Q: The target is a bacterial PTS EIIA type-2 domain-containing protein.

Target sequence: MNIKITDFISGDLALTGMTAPDKEEALALMVDLLIEKGKLLKDRKKILLEKLMEREALSSTGIGGGVAIPHASGENIENMLVVIGQVPDGTEFDSIDGEPVQLIFMIIGSERSARAHLQLLAAIVRALKNKELVENLLLADSGNKVYNLLEEFCNS

Starting minibinder: DTEEVKEKIKKMVEEIKDEVKENPGNVDFFKVLDIFIDIIKEPRKNGIDVDDIMEEIIEILEEGVKQ

Computed backbone of the complex, before any changes:
Amino acid sequence: MNIKITDFISGDLALTGMTAPDKEEALALMVDLLIEKGKLLKDRKKILLEKLMEREALSSTGIGGGVAIPHASGENIENMLVVIGQVPDGTEFDSIDGEPVQLIFMIIGSERSARAHLQLLAAIVRALKNKELVENLLLADSGNKVYNLLEEFCNS
Amino acid sequence: DTEEVKEKIKKMVEEIKDEVKENPGNVDFFKVLDIFIDIIKEPRKNGIDVDDIMEEIIEILEEGVKQ
Repeated sequence: MNIKITDFISGDLALTGMTAPDKEEALALMVDLLIEKGKLLKDRKKILLEKLMEREALSSTGIGGGVAIPHASGENIENMLVVIGQVPDGTEFDSIDGEPVQLIFMIIGSERSARAHLQLLAAIVRALKNKELVENLLLADSGNKVYNLLEEFCNS
Repeated sequence: DTEEVKEKIKKMVEEIKDEVKENPGNVDFFKVLDIFIDIIKEPRKNGIDVDDIMEEIIEILEEGVKQ
């Protein structure tokens, strides 16, 4: 089975041009996108955001170079969901290099996943390693552009 | 301390290998992701390039899919 990042970004789960002062506001906007796209019920926002922030409180997922990988597990999540958030002016994320985060890969799923989901993680690592792709994602001005960049990357 | 950082990374890379091998039907995706995040943050905290480390992790993950 060949799992791609684009198998998990359904319903245009990319939010570009975000403005947020810090990680909590940025993550709240990205969770709101899940509700807008019918992937999360409105009354589940608080629980999911609390889980995301509880994980961040242990140690920031801001890995440097303007990138963060916030994540949480949730009940009744059958498939992994990847939400892309792009914050052109940066958001405060307590990143390891002390710099604002501009690109967020938010991952929502269950604690136990099929072995094939290791392929998703490998694809995310490959994407983060590709400096040209990261630069292009930072310049994207729509969710469709984000999706097309990732689709082309996954098929190359 | 560069040698201390390298030893921490080596241990964490072994943790990923063990997690990938230990659960042949299912994998703890977020545990593996958390270890990966820590592996990348440690050398970046010390200004060390992570490209080779990322490539090694990709190979481990892709081999784990095949197992």

A: Every structure and outcome here is a computed prediction, not a laboratory measurement.

Q: What do the binder swaps V20L and E62W do?

A: They are predicted to be harmless, with no real gain. Like the valine, L20 touches target L118 and hydrogen-bonds to target R115 through its backbone. W62 trades a salt bridge with target R126 for packing against target Q119, so that bridge seems dispensable here. The starting design remains the baseline.

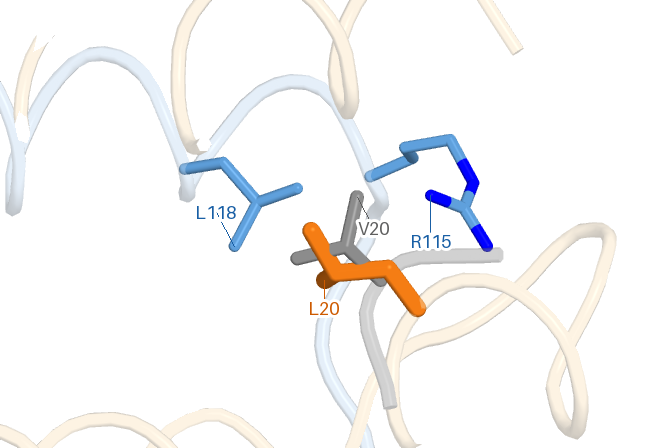
V20L beside target R115 and L118, with the old side chain gray, the new one orange and target residues blue. Throughout, dashed lines are the polar contacts of just the one model drawn; some don't hold up in repeat predictions, and the text doesn't count them.

Q: What about V20Y, L33S, I37L and M54Y?

A: This variant is predicted to bind far more weakly. In the binder's second helix, S33 hydrogen-bonds to target H117 instead of packing against I69 and H71, and L37 also loses I69. Y20 only grazes target L118, Y54 loses target V125, and the binder shifts. Thinner hydrophobic packing is a plausible cause.

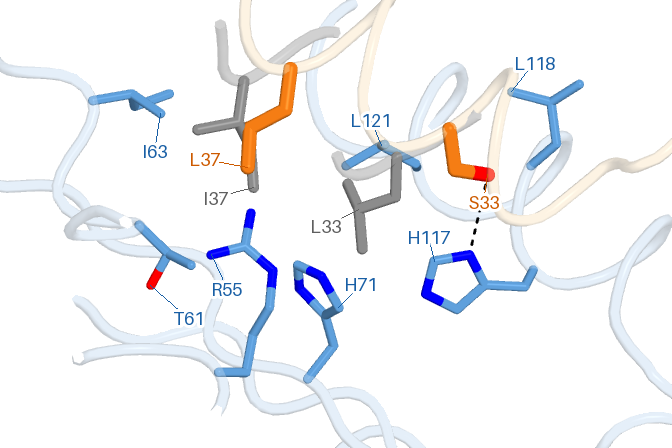
I37L and L33S near target T61, I63, H71 and H117.

Q: And V27P, D34N, F36Y and D52G?

A: Expect a weaker binder. N34 replaces the salt bridge to target R55 with a neutral hydrogen bond. In the loop, P27 still bonds to target S113, but binder V20 and N23 lose their backbone bonds to target R115. Y36 keeps target V125, and position 52 has no steady contact either way. No single swap can be blamed.

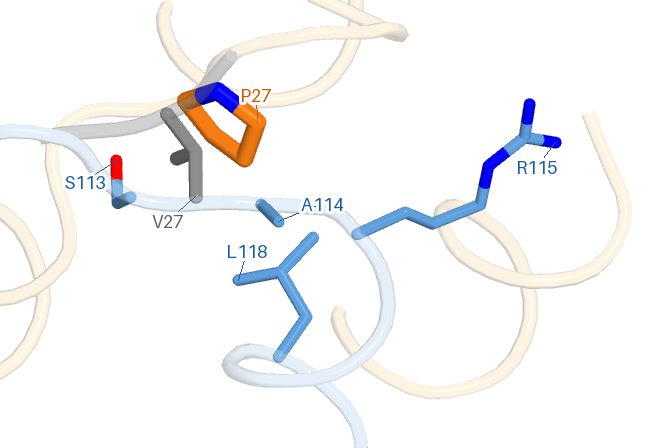
V27P near target S113, R115 and L118.

Q: How do V20M, V27M, K41A and E62Q fare?

A: Together they are predicted to be very harmful. Both methionines still reach target L118. However, A41 is too short to keep the lysine's hydrogen bond to the target S60 backbone or its packing on I63, and Q62 gives up the bridge to target R126. Since W62 also lacked that bridge, position 41 is the likelier suspect.

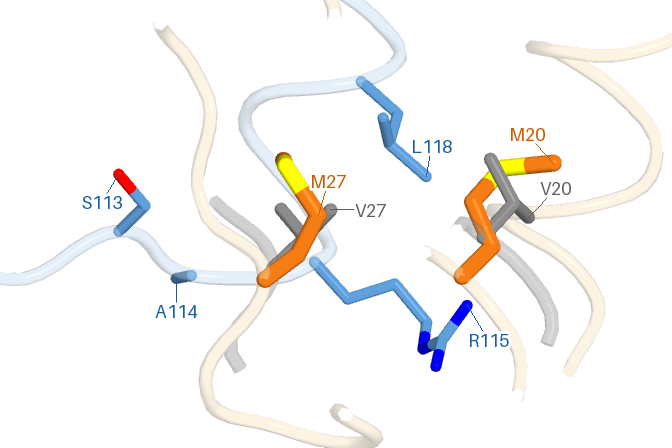
V27M and V20M near target S113, R115 and L118.

Q: What happens with G25D and F36Y?

A: Binding is predicted to be weaker. Loop position 25 hardly meets the target as either residue, and Y36 lies against target V125 as the phenylalanine did. Backbone bonds to target R115 and S113 disappear nearby, but the contacts don't reveal which swap is responsible.

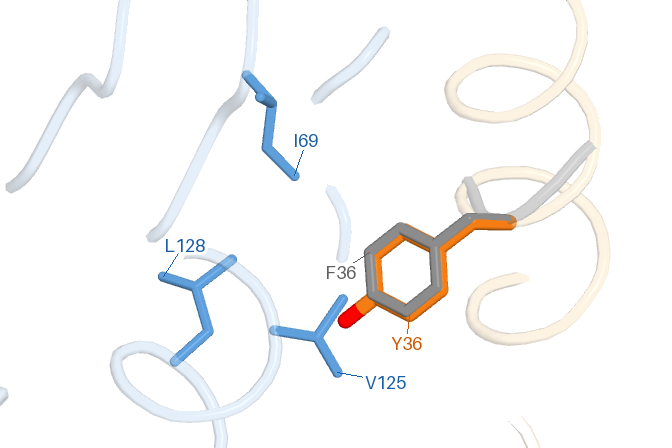
F36Y near target I69, V125 and L128.

Q: And V20A with D34N?

A: The pair is expected to make a weaker binder. The small A20 no longer reaches target L118. N34 hydrogen-bonds to target R55 and H71 but lacks the charge for a salt bridge. Either loss could matter.

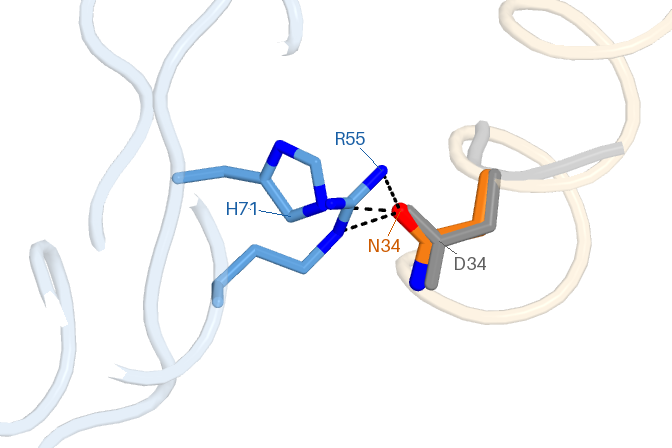
D34N beside target R55 and H71.

Q: What do L33S and K41Q do?

A: The variant is predicted to bind much more weakly. Q41 preserves the lysine's contacts and adds a bond to the target G62 backbone. S33 again abandons target I69 and H71 for H117, and again the binder shifts, this time pulling its V20 off target R115 and L118. The repetition suggests that position 33 needs hydrophobic bulk.

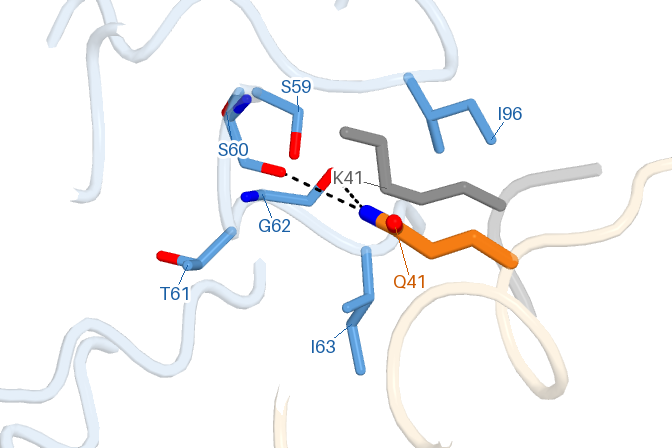
K41Q near target S60, G62, I63 and I96.

Q: What about F30R, D34V, I37M and R44K?

A: These are predicted to be severely harmful, and no reliable binding arrangement emerges. In the baseline, F30 sits against the target's strands around H71 and I107, D34 pairs with target R55, and I37 and R44 meet target I63. Burying a charge in place of F30 could be costly, but the new contacts are unknown.

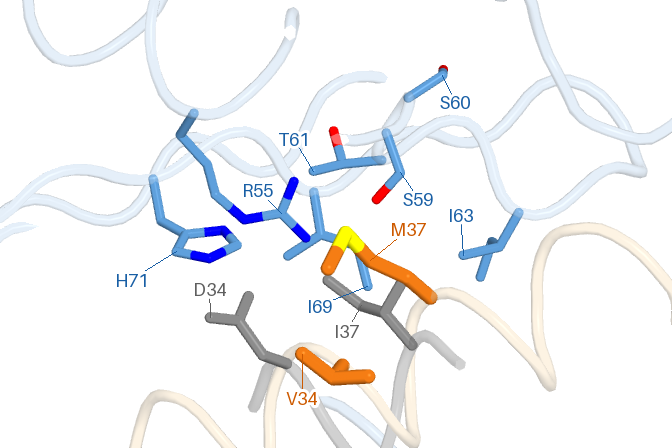
I37M and D34V, laid onto the baseline's pose, near target R55, T61, I63 and H71.

Q: How about V20I and P24A?

A: This variant is predicted to bind more tightly and becomes the baseline. I20, in the first helix, keeps the valine's contacts with target R115 and L118. A24 loses the proline's faint touch on R115, and binder V32 moves from target L121 to L118. A better hydrophobic fit or a freer loop might help, though neither swap is isolated.

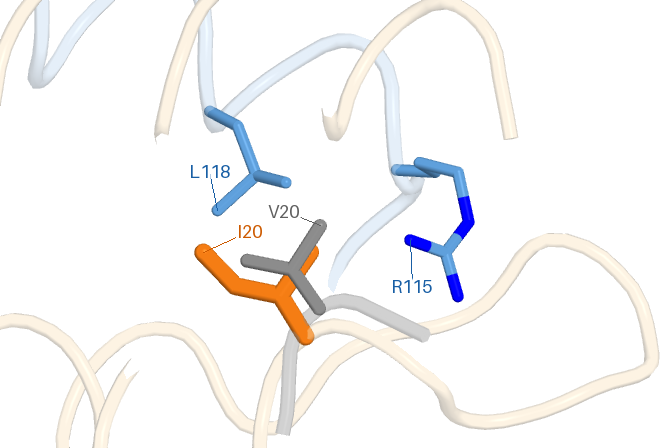
V20I beside target R115 and L118.

Q: What do G25D and E55Q do on that baseline?

A: They are predicted to be harmless, and the baseline stays. D25 loses the glycine's backbone bond to target R115. Q55 loses the salt bridge to target K129, but binder D51 forms one instead, which may compensate.

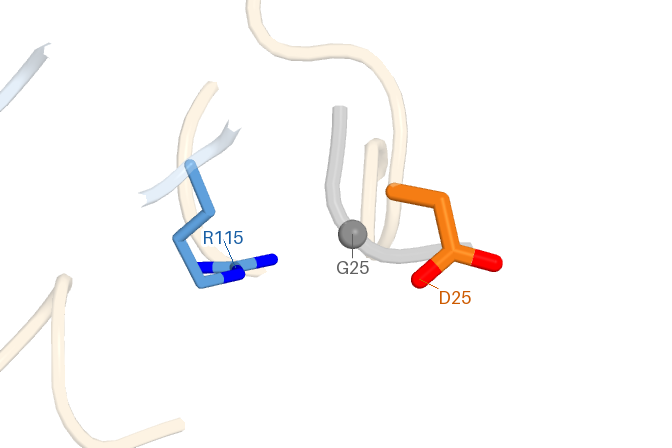
G25D beside target R115.

Q: And K21L, G25M, L33F and F36R?

A: Expect a far weaker binder, with no dependable placement on the target. K21 only brushed target R115, while G25 bonded to its backbone. L33 and F36 covered target I69 and V125, so an arginine on that greasy surface may be the problem, though the cause is uncertain.

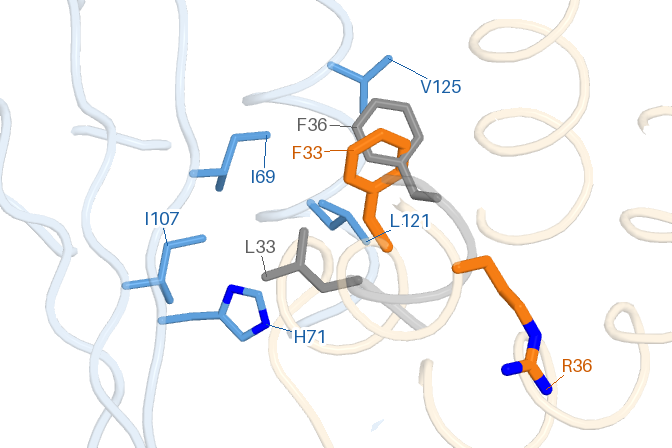
L33F and F36R, laid onto the baseline's pose, near target I69, H71, L121 and V125.

Q: What happens with I48L and V65A?

A: Predicted binding is about the same, so neither is kept. Loop position 48 has no steady target contact before or after. A65, in the third helix, still meets target L118 and Q119, so a methyl group seems sufficient there.

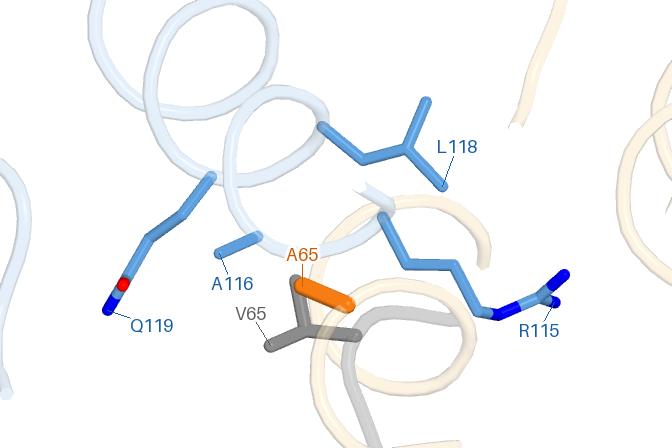
V65A near target L118 and Q119.

Q: How do V27S, F29I, F36W and K41L fare?

A: They are predicted to weaken binding greatly. S27 loses target L118, while I29 gains it but loses target I107. L41 keeps its packing but cannot hydrogen-bond to target S60. The larger W36 adds target I69, yet binder L33 loses that contact, perhaps through crowding.

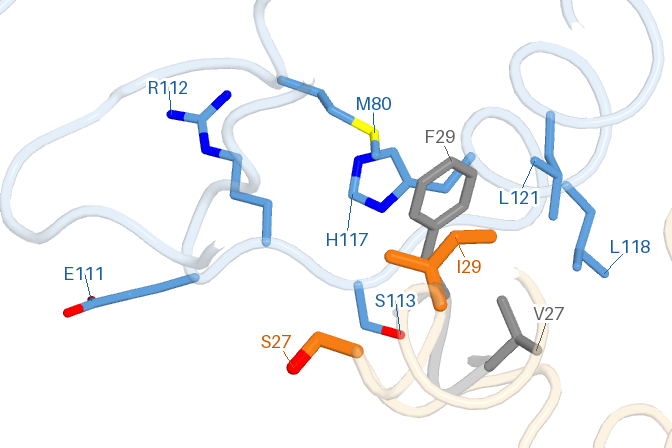
F29I and V27S near target M80, S113, H117 and L118.

Q: What about G25D, V27I, P43M and V65A?

A: This is expected to be a stronger binder, and it becomes the baseline. I27 keeps the backbone bond to target S113 and rests against R115 instead of L118. D25 loses its bond to target R115, but binder A24 gains one, and binder E19 and N23 engage target R112. A65 retains its contacts. M43 has no steady ones, though replacing proline may stabilize the helix. G25D and V65A appeared earlier without benefit, which hints at V27I or P43M without separating them.

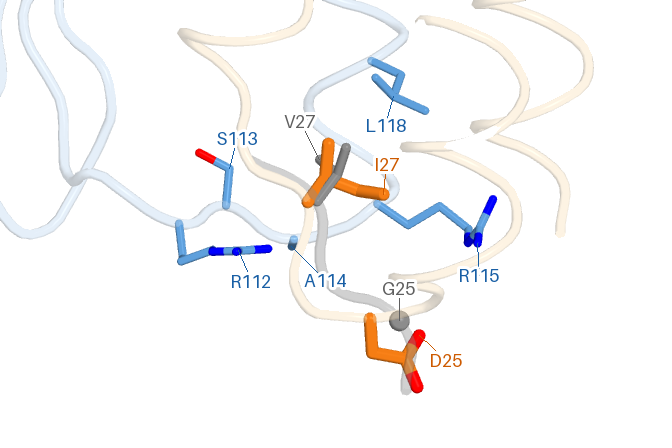
V27I and G25D near target R112, S113 and R115.

Q: And D34I, E55Y, L61F and G64L?

A: The set is predicted to be harmful. Y55 hydrogen-bonds to target K129, F61 adds target L118, and L64 keeps the backbone bond to target R115. But I34 merely leans on target R55, losing the salt bridge and the bond to target H71. Leaving those polar groups without a partner may outweigh the gains.

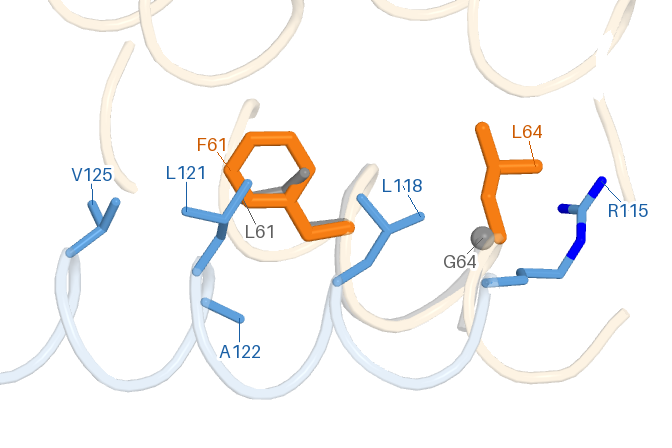
L61F and G64L near target R115, L118, L121 and A122.

Q: What do I27P and D34N do?

A: Little change in binding is predicted, and the baseline holds. P27 loses the backbone bond to target S113 but touches both R115 and L118. N34 still hydrogen-bonds to target R55 and H71. Both residues appeared earlier in variants predicted to be weaker, so their effect may depend on the surrounding swaps.

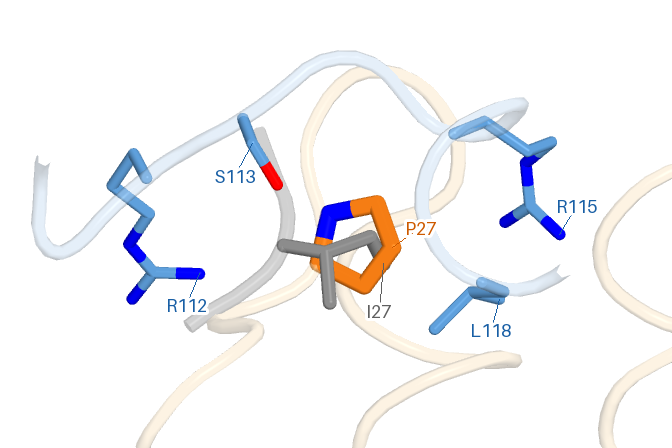
I27P near target S113, R115 and L118.

Q: How about I40P and L61I?

A: Much weaker binding is predicted. I61 keeps target L121 and A122 and adds L118. P40 loses target I63, and binder F30 and K45 lose target I107 and I96. Proline lacks the backbone hydrogen that a helix needs, so it probably distorts this one.

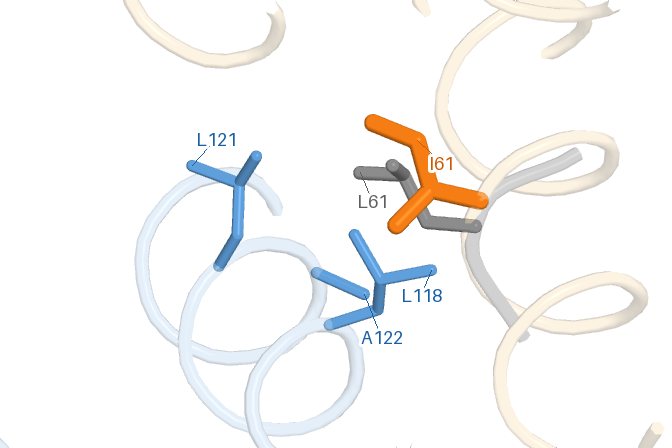
L61I near target L118, L121 and A122.

Q: And I20Q, F30Y, L33Y and F36Y?

A: The result is expected to be a weaker binder. Q20 keeps its contacts. Y30 gains hydrogen bonds to the backbone of target A72 and G109 but loses M80 and I107, while Y33 adds target I107 and Y36 adds target I69. Burying hydroxyls may cost more than these contacts return. Every variant with F36Y has weaker predicted binding, though that swap never appears alone.

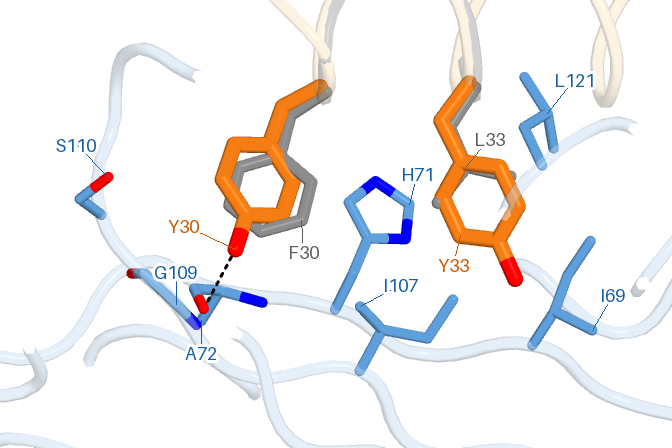
F30Y and L33Y near target I69, H71, A72, I107 and G109.

Q: Which design comes out best?

A: The one carrying V20I, P24A, G25D, V27I, P43M and V65A. It is predicted to bind more tightly than the start, with a confidently modelled interface.

Final sequence: DTEEVKEKIKKMVEEIKDEIKENADNIDFFKVLDIFIDIIKEMRKNGIDVDDIMEEIIEILEEGAKQ

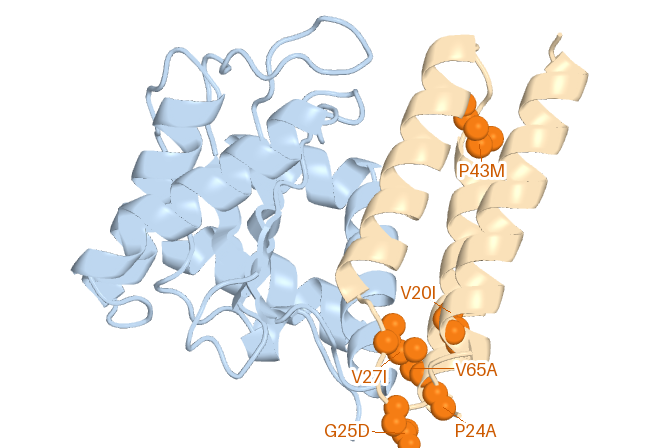
The final complex, with the target pale blue, the binder pale orange and side chains that differ from the start as orange spheres.

Q: What does this target want from a binder?

A: The swaps came in groups, so the lessons are inferences. The predictions favor an unbroken second helix with a hydrophobic face: F29 and F30 against target M80 and I107, L33 and I37 over target I69, F36 on target V125 and I40 on target I63. Beside that face, they favor a hydrogen-bonding residue at binder position 34 for target R55 and H71, and K41 reaching target S60.

The best design also has isoleucines at 20 and 27, with a loop that bonds to target R112, S113 and R115. Its third helix lays M54, I58 and L61 along the target surface from L121 to V125, while binder positions 55, 62 and 65 look more forgiving.

The predictions argue against serine at 33, proline at 40, and arginine or tyrosine on the hydrophobic face, even where a swap adds contacts.